Scientist: Here is the target, the pilus assembly protein PilZ from Myxococcia, possibly just one domain of it: MGDRRDSPRIPLALLVRYPEVGGSFEERGGDVGLGGVYFEERFEPQGAGVELRFKLPTLQEEVRCLGEILRVSDEGEGVFGVHARFEELPSETERALARFIDDNELSRS
And here is the nanobody we start from, our first template: QVQLVESGGGPVEAGGSLRLSCAASGRTSRTAASAWFRQAPGKEREFLSVLLKSGKILSIADSVKGRFTMSRDPAKITVYLQMNGLKPEDTAVYYCAASPEYYYRTVGDPSNYDDWGQGTQVTVSS

Folding the sequences together gives this model.
Amino acid sequence: MGDRRDSPRIPLALLVRYPEVGGSFEERGGDVGLGGVYFEERFEPQGAGVELRFKLPTLQEEVRCLGEILRVSDEGEGVFGVHARFEELPSETERALARFIDDNELSRS
Amino acid sequence: QVQLVESGGGPVEAGGSLRLSCAASGRTSRTAASAWFRQAPGKEREFLSVLLKSGKILSIADSVKGRFTMSRDPAKITVYLQMNGLKPEDTAVYYCAASPEYYYRTVGDPSNYDDWGQGTQVTVSS
Repeated sequence: MGDRRDSPRIPLALLVRYPEVGGSFEERGGDVGLGGVYFEERFEPQGAGVELRFKLPTLQEEVRCLGEILRVSDEGEGVFGVHARFEELPSETERALARFIDDNELSRS
Repeated sequence: QVQLVESGGGPVEAGGSLRLSCAASGRTSRTAASAWFRQAPGKEREFLSVLLKSGKILSIADSVKGRFTMSRDPAKITVYLQMNGLKPEDTAVYYCAASPEYYYRTVGDPSNYDDWGQGTQVTVSS
């Protein structure tokens, strides 16, 4: 039961949408870790909620979940880094995410 | 690093107004959030308000809501705190702070700010 705050993050394309704005999901470059995601944006998010969709090779179904934006960083050049945690993931999804991260760590060693 | 220098403090009578300034220099292009805090003698540092790069005021403490307002002069990289309706309870050293990032849940936590000024004293007499 180690602390997972420093868990590795694996690059992955993310589809994002904001509940307060609606509209279509839009692709963002980012990465995924056990507890959440990071992605780049061109504006300061207006609220703390984000809807997320992404695919993992370790899971047949697209992951669809809600995230809570915890931190926003100024990355320069009009780019903001958005850091969000997963609000709740099904156990199968969590295991698939853990396998995905483990697979990428082993291939990088 | 960003260097911050507060000014504009001083004595003022209850009910009066002051405008504090926070002049920034150094690597200011990466500042995502600027904040004001205050510390009265014998008390913990108290969060007052935070201003985002866009000019949005993300949060303001209930104790000063309606009386204090943050703003920024885009031409000079100077952040202001306009203080109206001052009360003796507002007597404190006022600090500005800056960070290249901000945290939604803990925006008022001093540990989340990288750069701090030396402070300016505000003294409100009855």
Positions count straight along each chain. Where on the target does the nanobody sit?

Colleague: On strands running from E68 to G76, plus F80 and R85, and on a loop from E44 to A48. The patch is mixed: acidic E44, E68, D74 and E75, basic R71 and R85, and greasy I69, L70 and V72. All of it, poses and binding verdicts alike, comes from computation, not experiment.

Scientist: The first candidate has one change, K to R at position 53. In the template, K53 in CDR2 forms a salt bridge with target D74, and its backbone hydrogen-bonds to E44. How would the change alter the interaction with the target?

Colleague: It would weaken it, and by a lot, according to the prediction. The template stays. R53 can't be placed reliably, so its new contacts are unknown. Arginine keeps the positive charge, so charge alone doesn't seem to be enough; its larger head group may fit poorly here.

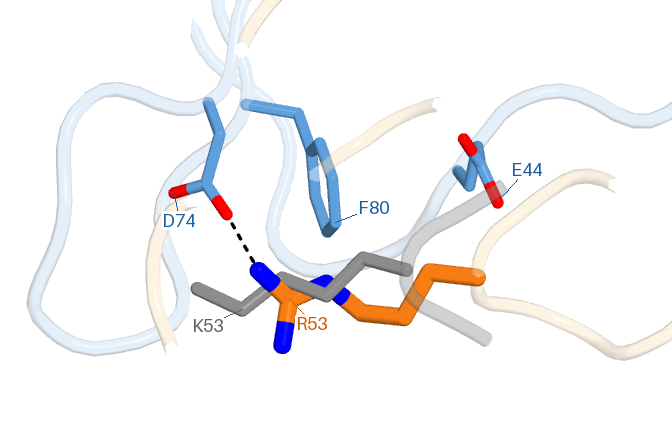
K to R at position 53, with the old side chain in gray, the new one in orange and target residues E44, D74 and F80 in blue. Only one of the repeated predictions is pictured each time, with dashes for its possible hydrogen bonds; only those that persist from model to model count as bonds in the text.

Scientist: The next candidate makes four changes together: S to T at position 34, L to Y at 58, Y to T at 104 and D to N at 109. Only Y104, in CDR3, has steady target contacts. Its side chain hydrogen-bonds to the backbone of P45 and packs against G47, A48 and I69, while its backbone pairs with that of L70. Does this set improve binding to the target?

Colleague: Yes, predicted binding improves, so all four changes go into the template. T104 keeps the backbone pairing with L70, packs on I69 and L70, and its side chain now hydrogen-bonds to the backbone of both. The binder's R105 also comes to rest on L70. The smaller threonine may sit closer to the strand, but with four changes at once, none can claim the credit yet.

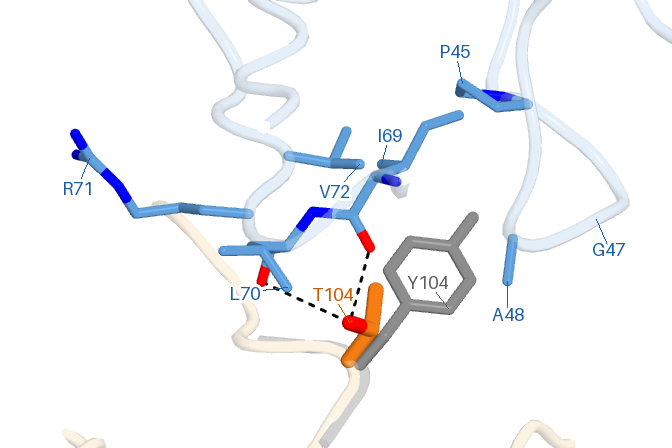
Y to T at position 104, with target residues P45, G47, A48, I69, L70, R71 and V72.

Scientist: Now Y to L at position 102, also in CDR3. Y102 packs on target V72 and pairs with it backbone to backbone. Does the change sacrifice binding strength?

Colleague: Yes, a great deal of predicted strength is sacrificed, and the template is unchanged. The model has no dependable position for L102. Leucine is greasy enough to suit V72, so the loss may come from the missing aromatic ring or its polar hydroxyl.

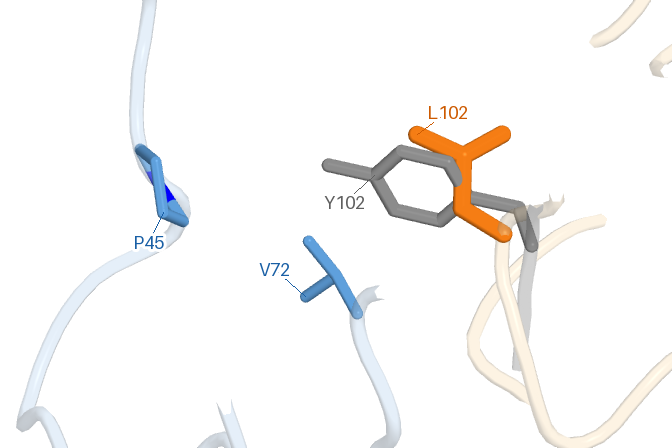
Y to L at position 102, laid onto the earlier design's pose, with target residues P45 and V72.

Scientist: Next, L to F at position 52. L52 is in CDR2 and packs on target E44. How would phenylalanine there change the interaction?

Colleague: It would weaken it severely, the model predicts, so the template keeps L52. F52 only grazes E44. The binder's Y102 picks up a hydrogen bond to E44 and packs on it, but K53 loses its backbone hydrogen bond to the same residue. The bulkier ring may be crowding the spot.

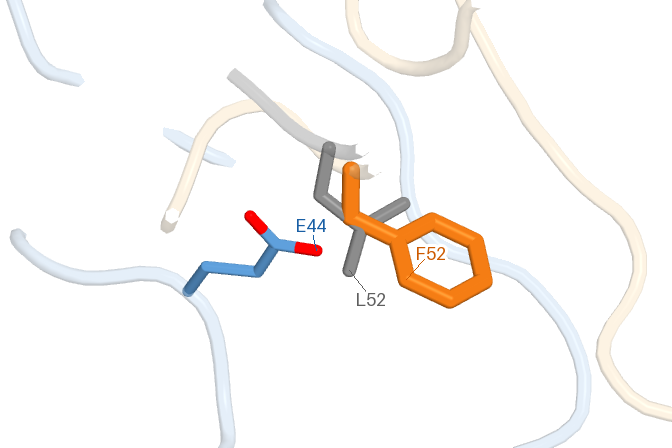
L to F at position 52, with target residue E44.

Scientist: Here is a small one: Y to F at position 103. Y103, in CDR3, packs on target R71. Does the change improve binding?

Colleague: No, it makes predicted binding far worse, and the template stands. Yet F103 still packs on R71, so the contacts don't explain the drop. All the change removes is a polar hydroxyl, which suggests that the hydroxyl matters in some way the contacts don't show.

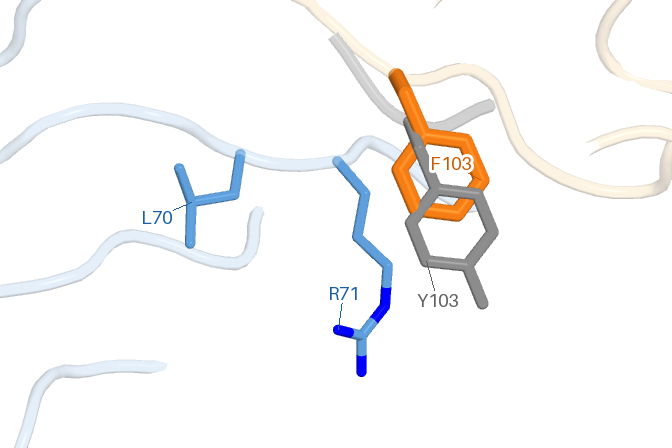
Y to F at position 103, with target residues L70 and R71.

Scientist: The next candidate carries four changes: S to Y at position 29, R to T at 30, S to K at 54 and Y to D at 103. S29 makes only slight contact with target D74. R30's side chain hydrogen-bonds to the backbone of D74 and packs on E75. S54 hydrogen-bonds to E44 through both backbone and side chain, and Y103 lies on R71. Does the set sacrifice binding strength?

Colleague: Yes, predicted strength falls sharply, and the template is kept. None of the four new residues has a trustworthy position. Losing R30's positive charge beside D74 and E75 could hurt, but the changes came together, so the blame can't be divided.

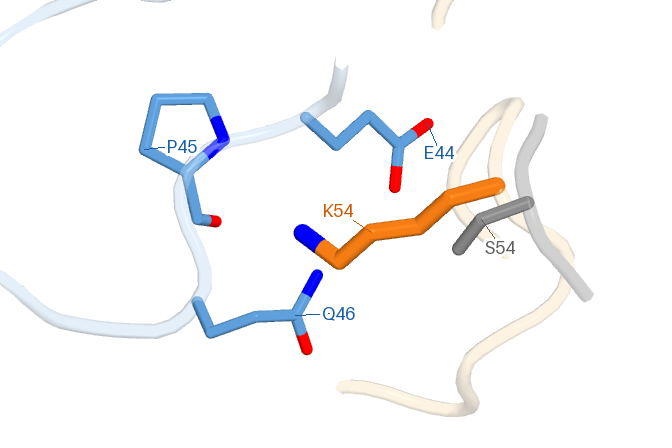
S to K at position 54, laid onto the earlier design's pose, with target residues E44, P45 and Q46.

Scientist: Now T back to Y at position 104, leaving the rest of the template alone. T104 packs on target I69 and L70, its side chain hydrogen-bonds to their backbones, and its own backbone pairs with L70. How would the change affect the interaction?

Colleague: It would weaken it greatly, by prediction, so T104 stays. Y104 has no clear placement. This does isolate one of the four earlier changes: with the other three in place, the model strongly prefers threonine to tyrosine. Tyrosine's bulk is a likely reason.

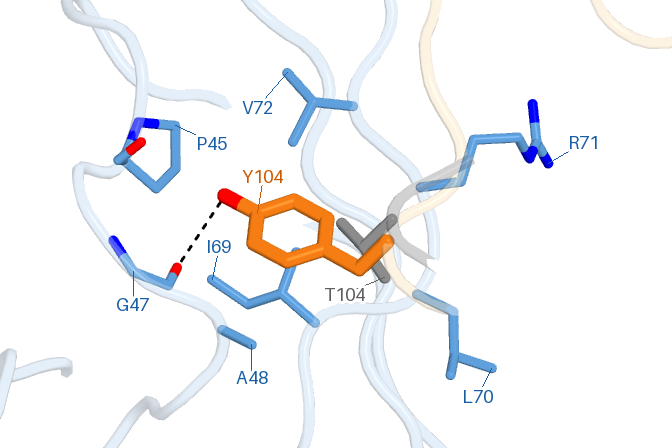
T to Y at position 104, with target residues P45, G47, A48, I69, L70, R71 and V72.

Scientist: Then S to D at position 54. S54 has those two hydrogen bonds to target E44, one from its backbone and one from its side chain. Does aspartate improve binding?

Colleague: No, predicted binding gets worse, though not drastically, and the template holds. Both hydrogen bonds go, and D54 sits near E44 with the same negative charge, so repulsion is the likely problem. New packing by R30 on G76, and by K56 and Y58 on Q46, doesn't make up for it. K56 also loses its side-chain hydrogen bond to the backbone of Q46.

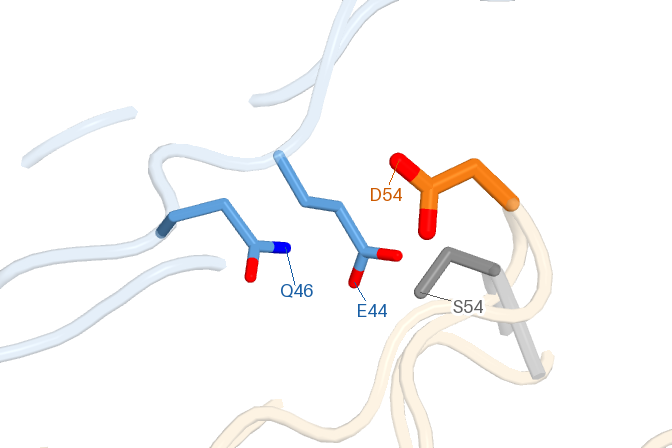
S to D at position 54, with target residues E44 and Q46.

Scientist: Another group of four, all in CDR3: Y to V at position 103, T to V at 104, R to G at 105 and V to L at 107. Y103 packs on target R71. T104 has its packing and hydrogen bonds on I69 and L70. R105 forms a salt bridge with E68 and packs on L70, though it lies near the like-charged R85. V107 has no steady contact. Does this sacrifice binding strength?

Colleague: Yes, much of the predicted strength goes, and the template remains. The model can't settle any of the four. Glycine has no charge to offer E68, which may contribute, but nothing here separates one change from another.

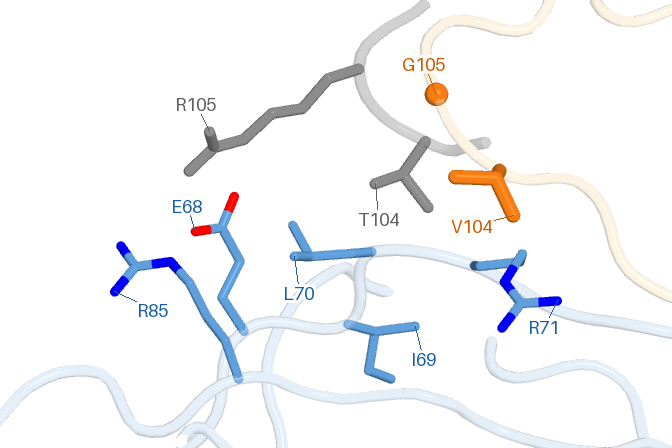
T to V at position 104 and R to G at position 105, laid onto the earlier design's pose, with target residues E68, I69, L70, R71 and R85.

Scientist: Next, P to L at position 100. P100 begins the CDR3 contacts, pairing backbone to backbone with target D74. How would leucine change the interaction?

Colleague: It would weaken it badly, on the model's account, so P100 stays. L100 has no reliable position. The old contact involves only backbone, so side-chain contacts don't explain the loss.

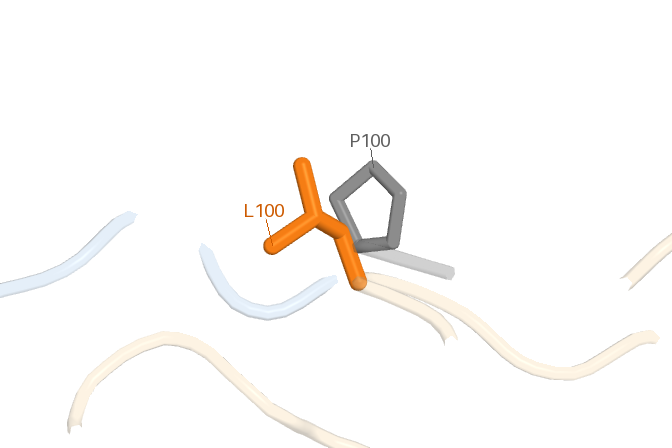
P to L at position 100, with no target residue close enough to be drawn.

Scientist: Back to position 104, this time T to I. Threonine's side chain hydrogen-bonds to the backbones of target I69 and L70 and packs on both. Does isoleucine improve binding?

Colleague: No, it's predicted to be roughly neutral, so the template keeps threonine. I104 gives up the side-chain hydrogen bonds but packs on A48 and I69 and keeps the backbone pairing with L70. Nearby, K56 trades its hydrogen bond on Q46 for packing, Y58 packs there too, and Y102's side chain hydrogen-bonds to the backbone of P45. R105 leaves L70 and is no longer close to R85. Greasy packing may roughly offset the lost polar contacts.

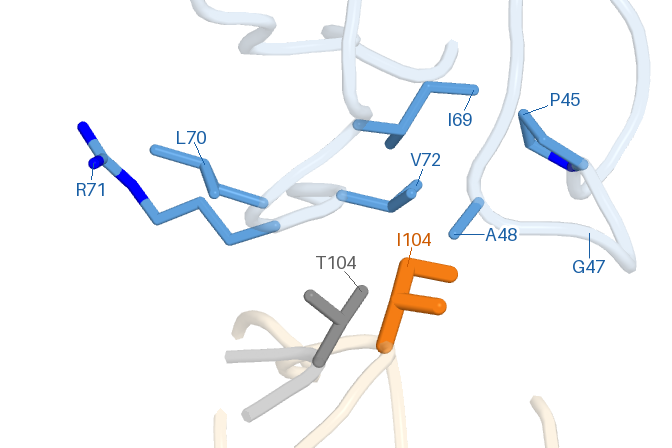
T to I at position 104, with target residues P45, G47, A48, I69, L70, R71 and V72.

Scientist: Now K to Y at position 56, in CDR2. K56's side chain hydrogen-bonds to the backbone of target Q46. Does the change sacrifice binding strength?

Colleague: No, predicted strength improves, and Y56 joins the template. It packs on Q46, as Y58 now does. Y102 packs on E44 and its side chain hydrogen-bonds to the backbone of P45. In exchange, S54 loses both hydrogen bonds to E44, and T104 loses the one to the backbone of L70. The broad aromatic ring probably covers Q46 better than lysine's thin chain.

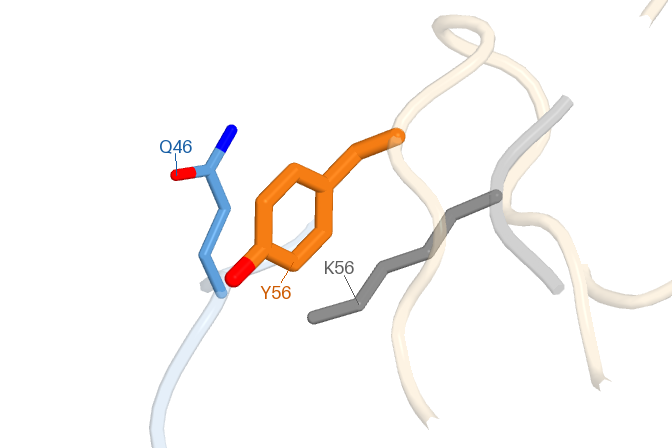
K to Y at position 56, with target residue Q46.

Scientist: Four more together: S to V at position 29, Y to K at 56, Y to A at 58 and T to I at 104. S29 just brushes target D74, Y56 and Y58 both pack on Q46, and T104 packs on I69, hydrogen-bonds to its backbone and pairs with L70. How would this set change the interaction?

Colleague: It would weaken it, the prediction says, by a clear but not extreme margin. The template stays. V29 and A58 have no steady contact, and K56 scarcely reaches Q46. I104 still packs on I69 and pairs with L70. T31, A32 and K53 gain contacts with D74, but Y102 loses E44 and P45, and R105 loses L70. Less aromatic cover over Q46 fits the result, though the grouping leaves that unproven.

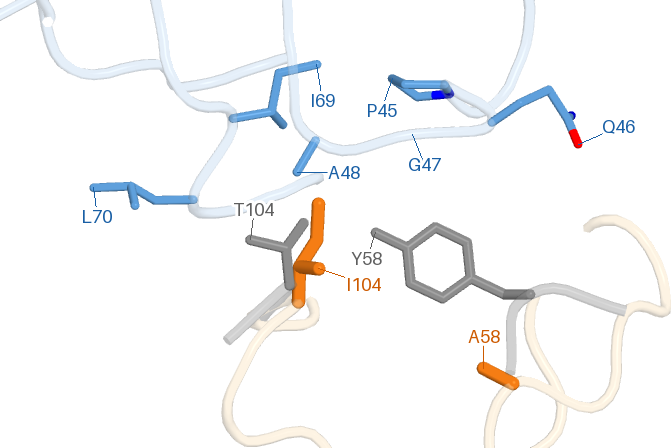
Y to A at position 58 and T to I at position 104, with target residues P45, Q46, G47, A48, I69 and L70.

Scientist: Next, A to R at position 32, in CDR1. A32 has only faint contact with target E44 and D74. Both are acidic. Does arginine improve binding?

Colleague: No, predicted binding becomes far worse, and the template keeps A32. R32 can't be positioned with any confidence. Opposite charges nearby don't save it, perhaps because so large a side chain doesn't fit.

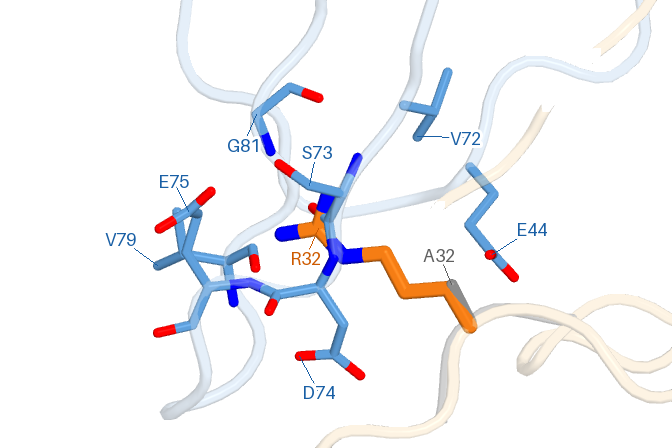
A to R at position 32, laid onto the earlier design's pose, with target residues E44, V72, S73, D74, E75, V79 and G81.

Scientist: And its neighbour, A to V at position 33? A33 makes marginal contact with target E44. Does the change sacrifice binding strength?

Colleague: No, strength is predicted to improve, so V33 enters the template. It touches E44 as lightly as alanine did, so the contacts don't explain the gain.

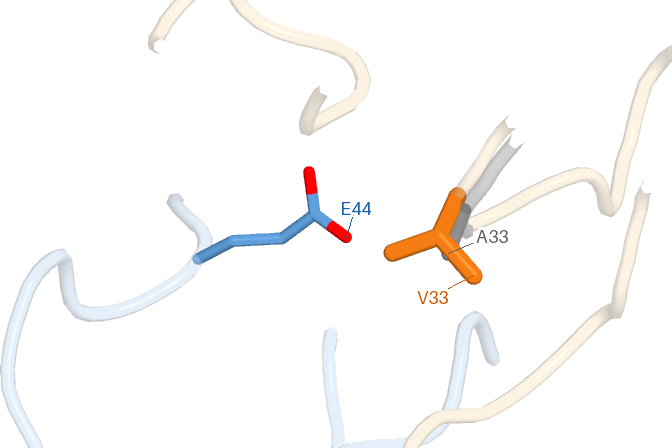
A to V at position 33, with target residue E44.

Scientist: Position 56 again, now Y to W. Y56 packs on target Q46. How would tryptophan change the interaction?

Colleague: It likely wouldn't change it, as far as the model can tell, so Y56 stays. W56 still packs on Q46 and adds a side-chain hydrogen bond to its backbone. R30 gains a similar bond to the backbone of E75 but no longer packs on G76. Both residues are large and aromatic, which may be why they come out level.

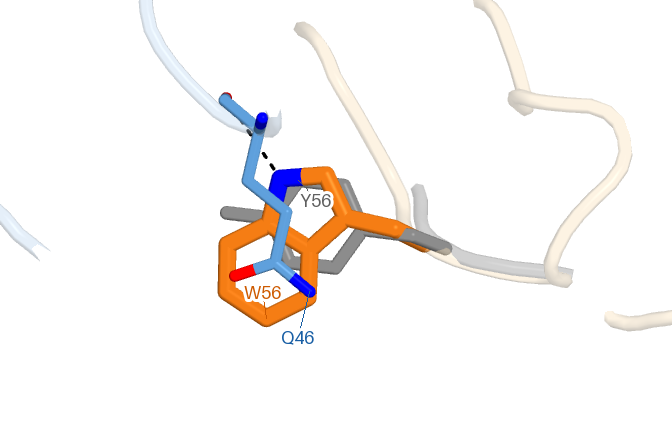
Y to W at position 56, with target residue Q46.

Scientist: So which design is the overall best?

Colleague: The one that took in V33. It also carries T34, Y56, Y58, T104 and N109, and its predicted binding is far better than the starting design's: QVQLVESGGGPVEAGGSLRLSCAASGRTSRTAVTAWFRQAPGKEREFLSVLLKSGYIYSIADSVKGRFTMSRDPAKITVYLQMNGLKPEDTAVYYCAASPEYYTRTVGNPSNYDDWGQGTQVTVSS

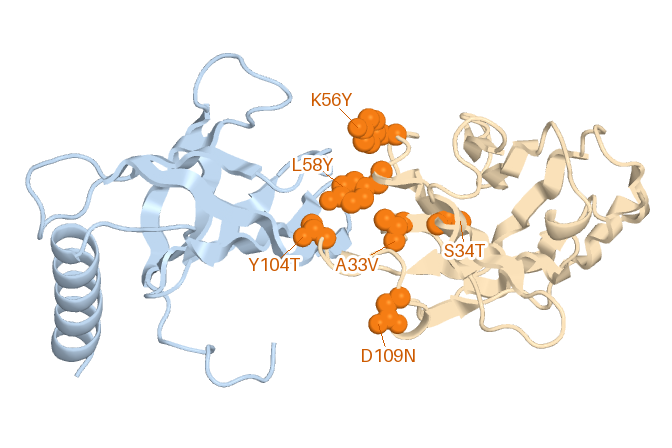
The whole final complex, with the target in pale blue, the binder in pale orange and the side chains that differ from the start as orange spheres.

Scientist: What does this target want from a binder, then?

Colleague: The predictions favor a CDR3 that runs along the target's strand. P100, Y102 and T104 pair with it backbone to backbone, and leucine is strongly disfavored at 100 and 102. Position 103 wants tyrosine on R71; even phenylalanine does badly. Position 104 accepts threonine or isoleucine about equally, but not tyrosine. Charges should be matched: E101 faces R71, R105 faces E68 and K53 faces D74. Only K53 was tested alone, and there arginine fails despite its charge.

Scientist: And around the loop?

Colleague: A large aromatic at 56, tyrosine or tryptophan, to cover Q46. Tyrosine at 58 looks helpful too, but it was only ever changed alongside others. Keep leucine at 52, and avoid a negative charge at 54, next to E44. In CDR1, the model favors valine at 33 and rejects bulky arginine at 32. R30 sits well among D74, E75 and G76, though its only replacement came in a group. The broad lesson is to match charge, size and polarity together, because here a matching charge alone is often not enough.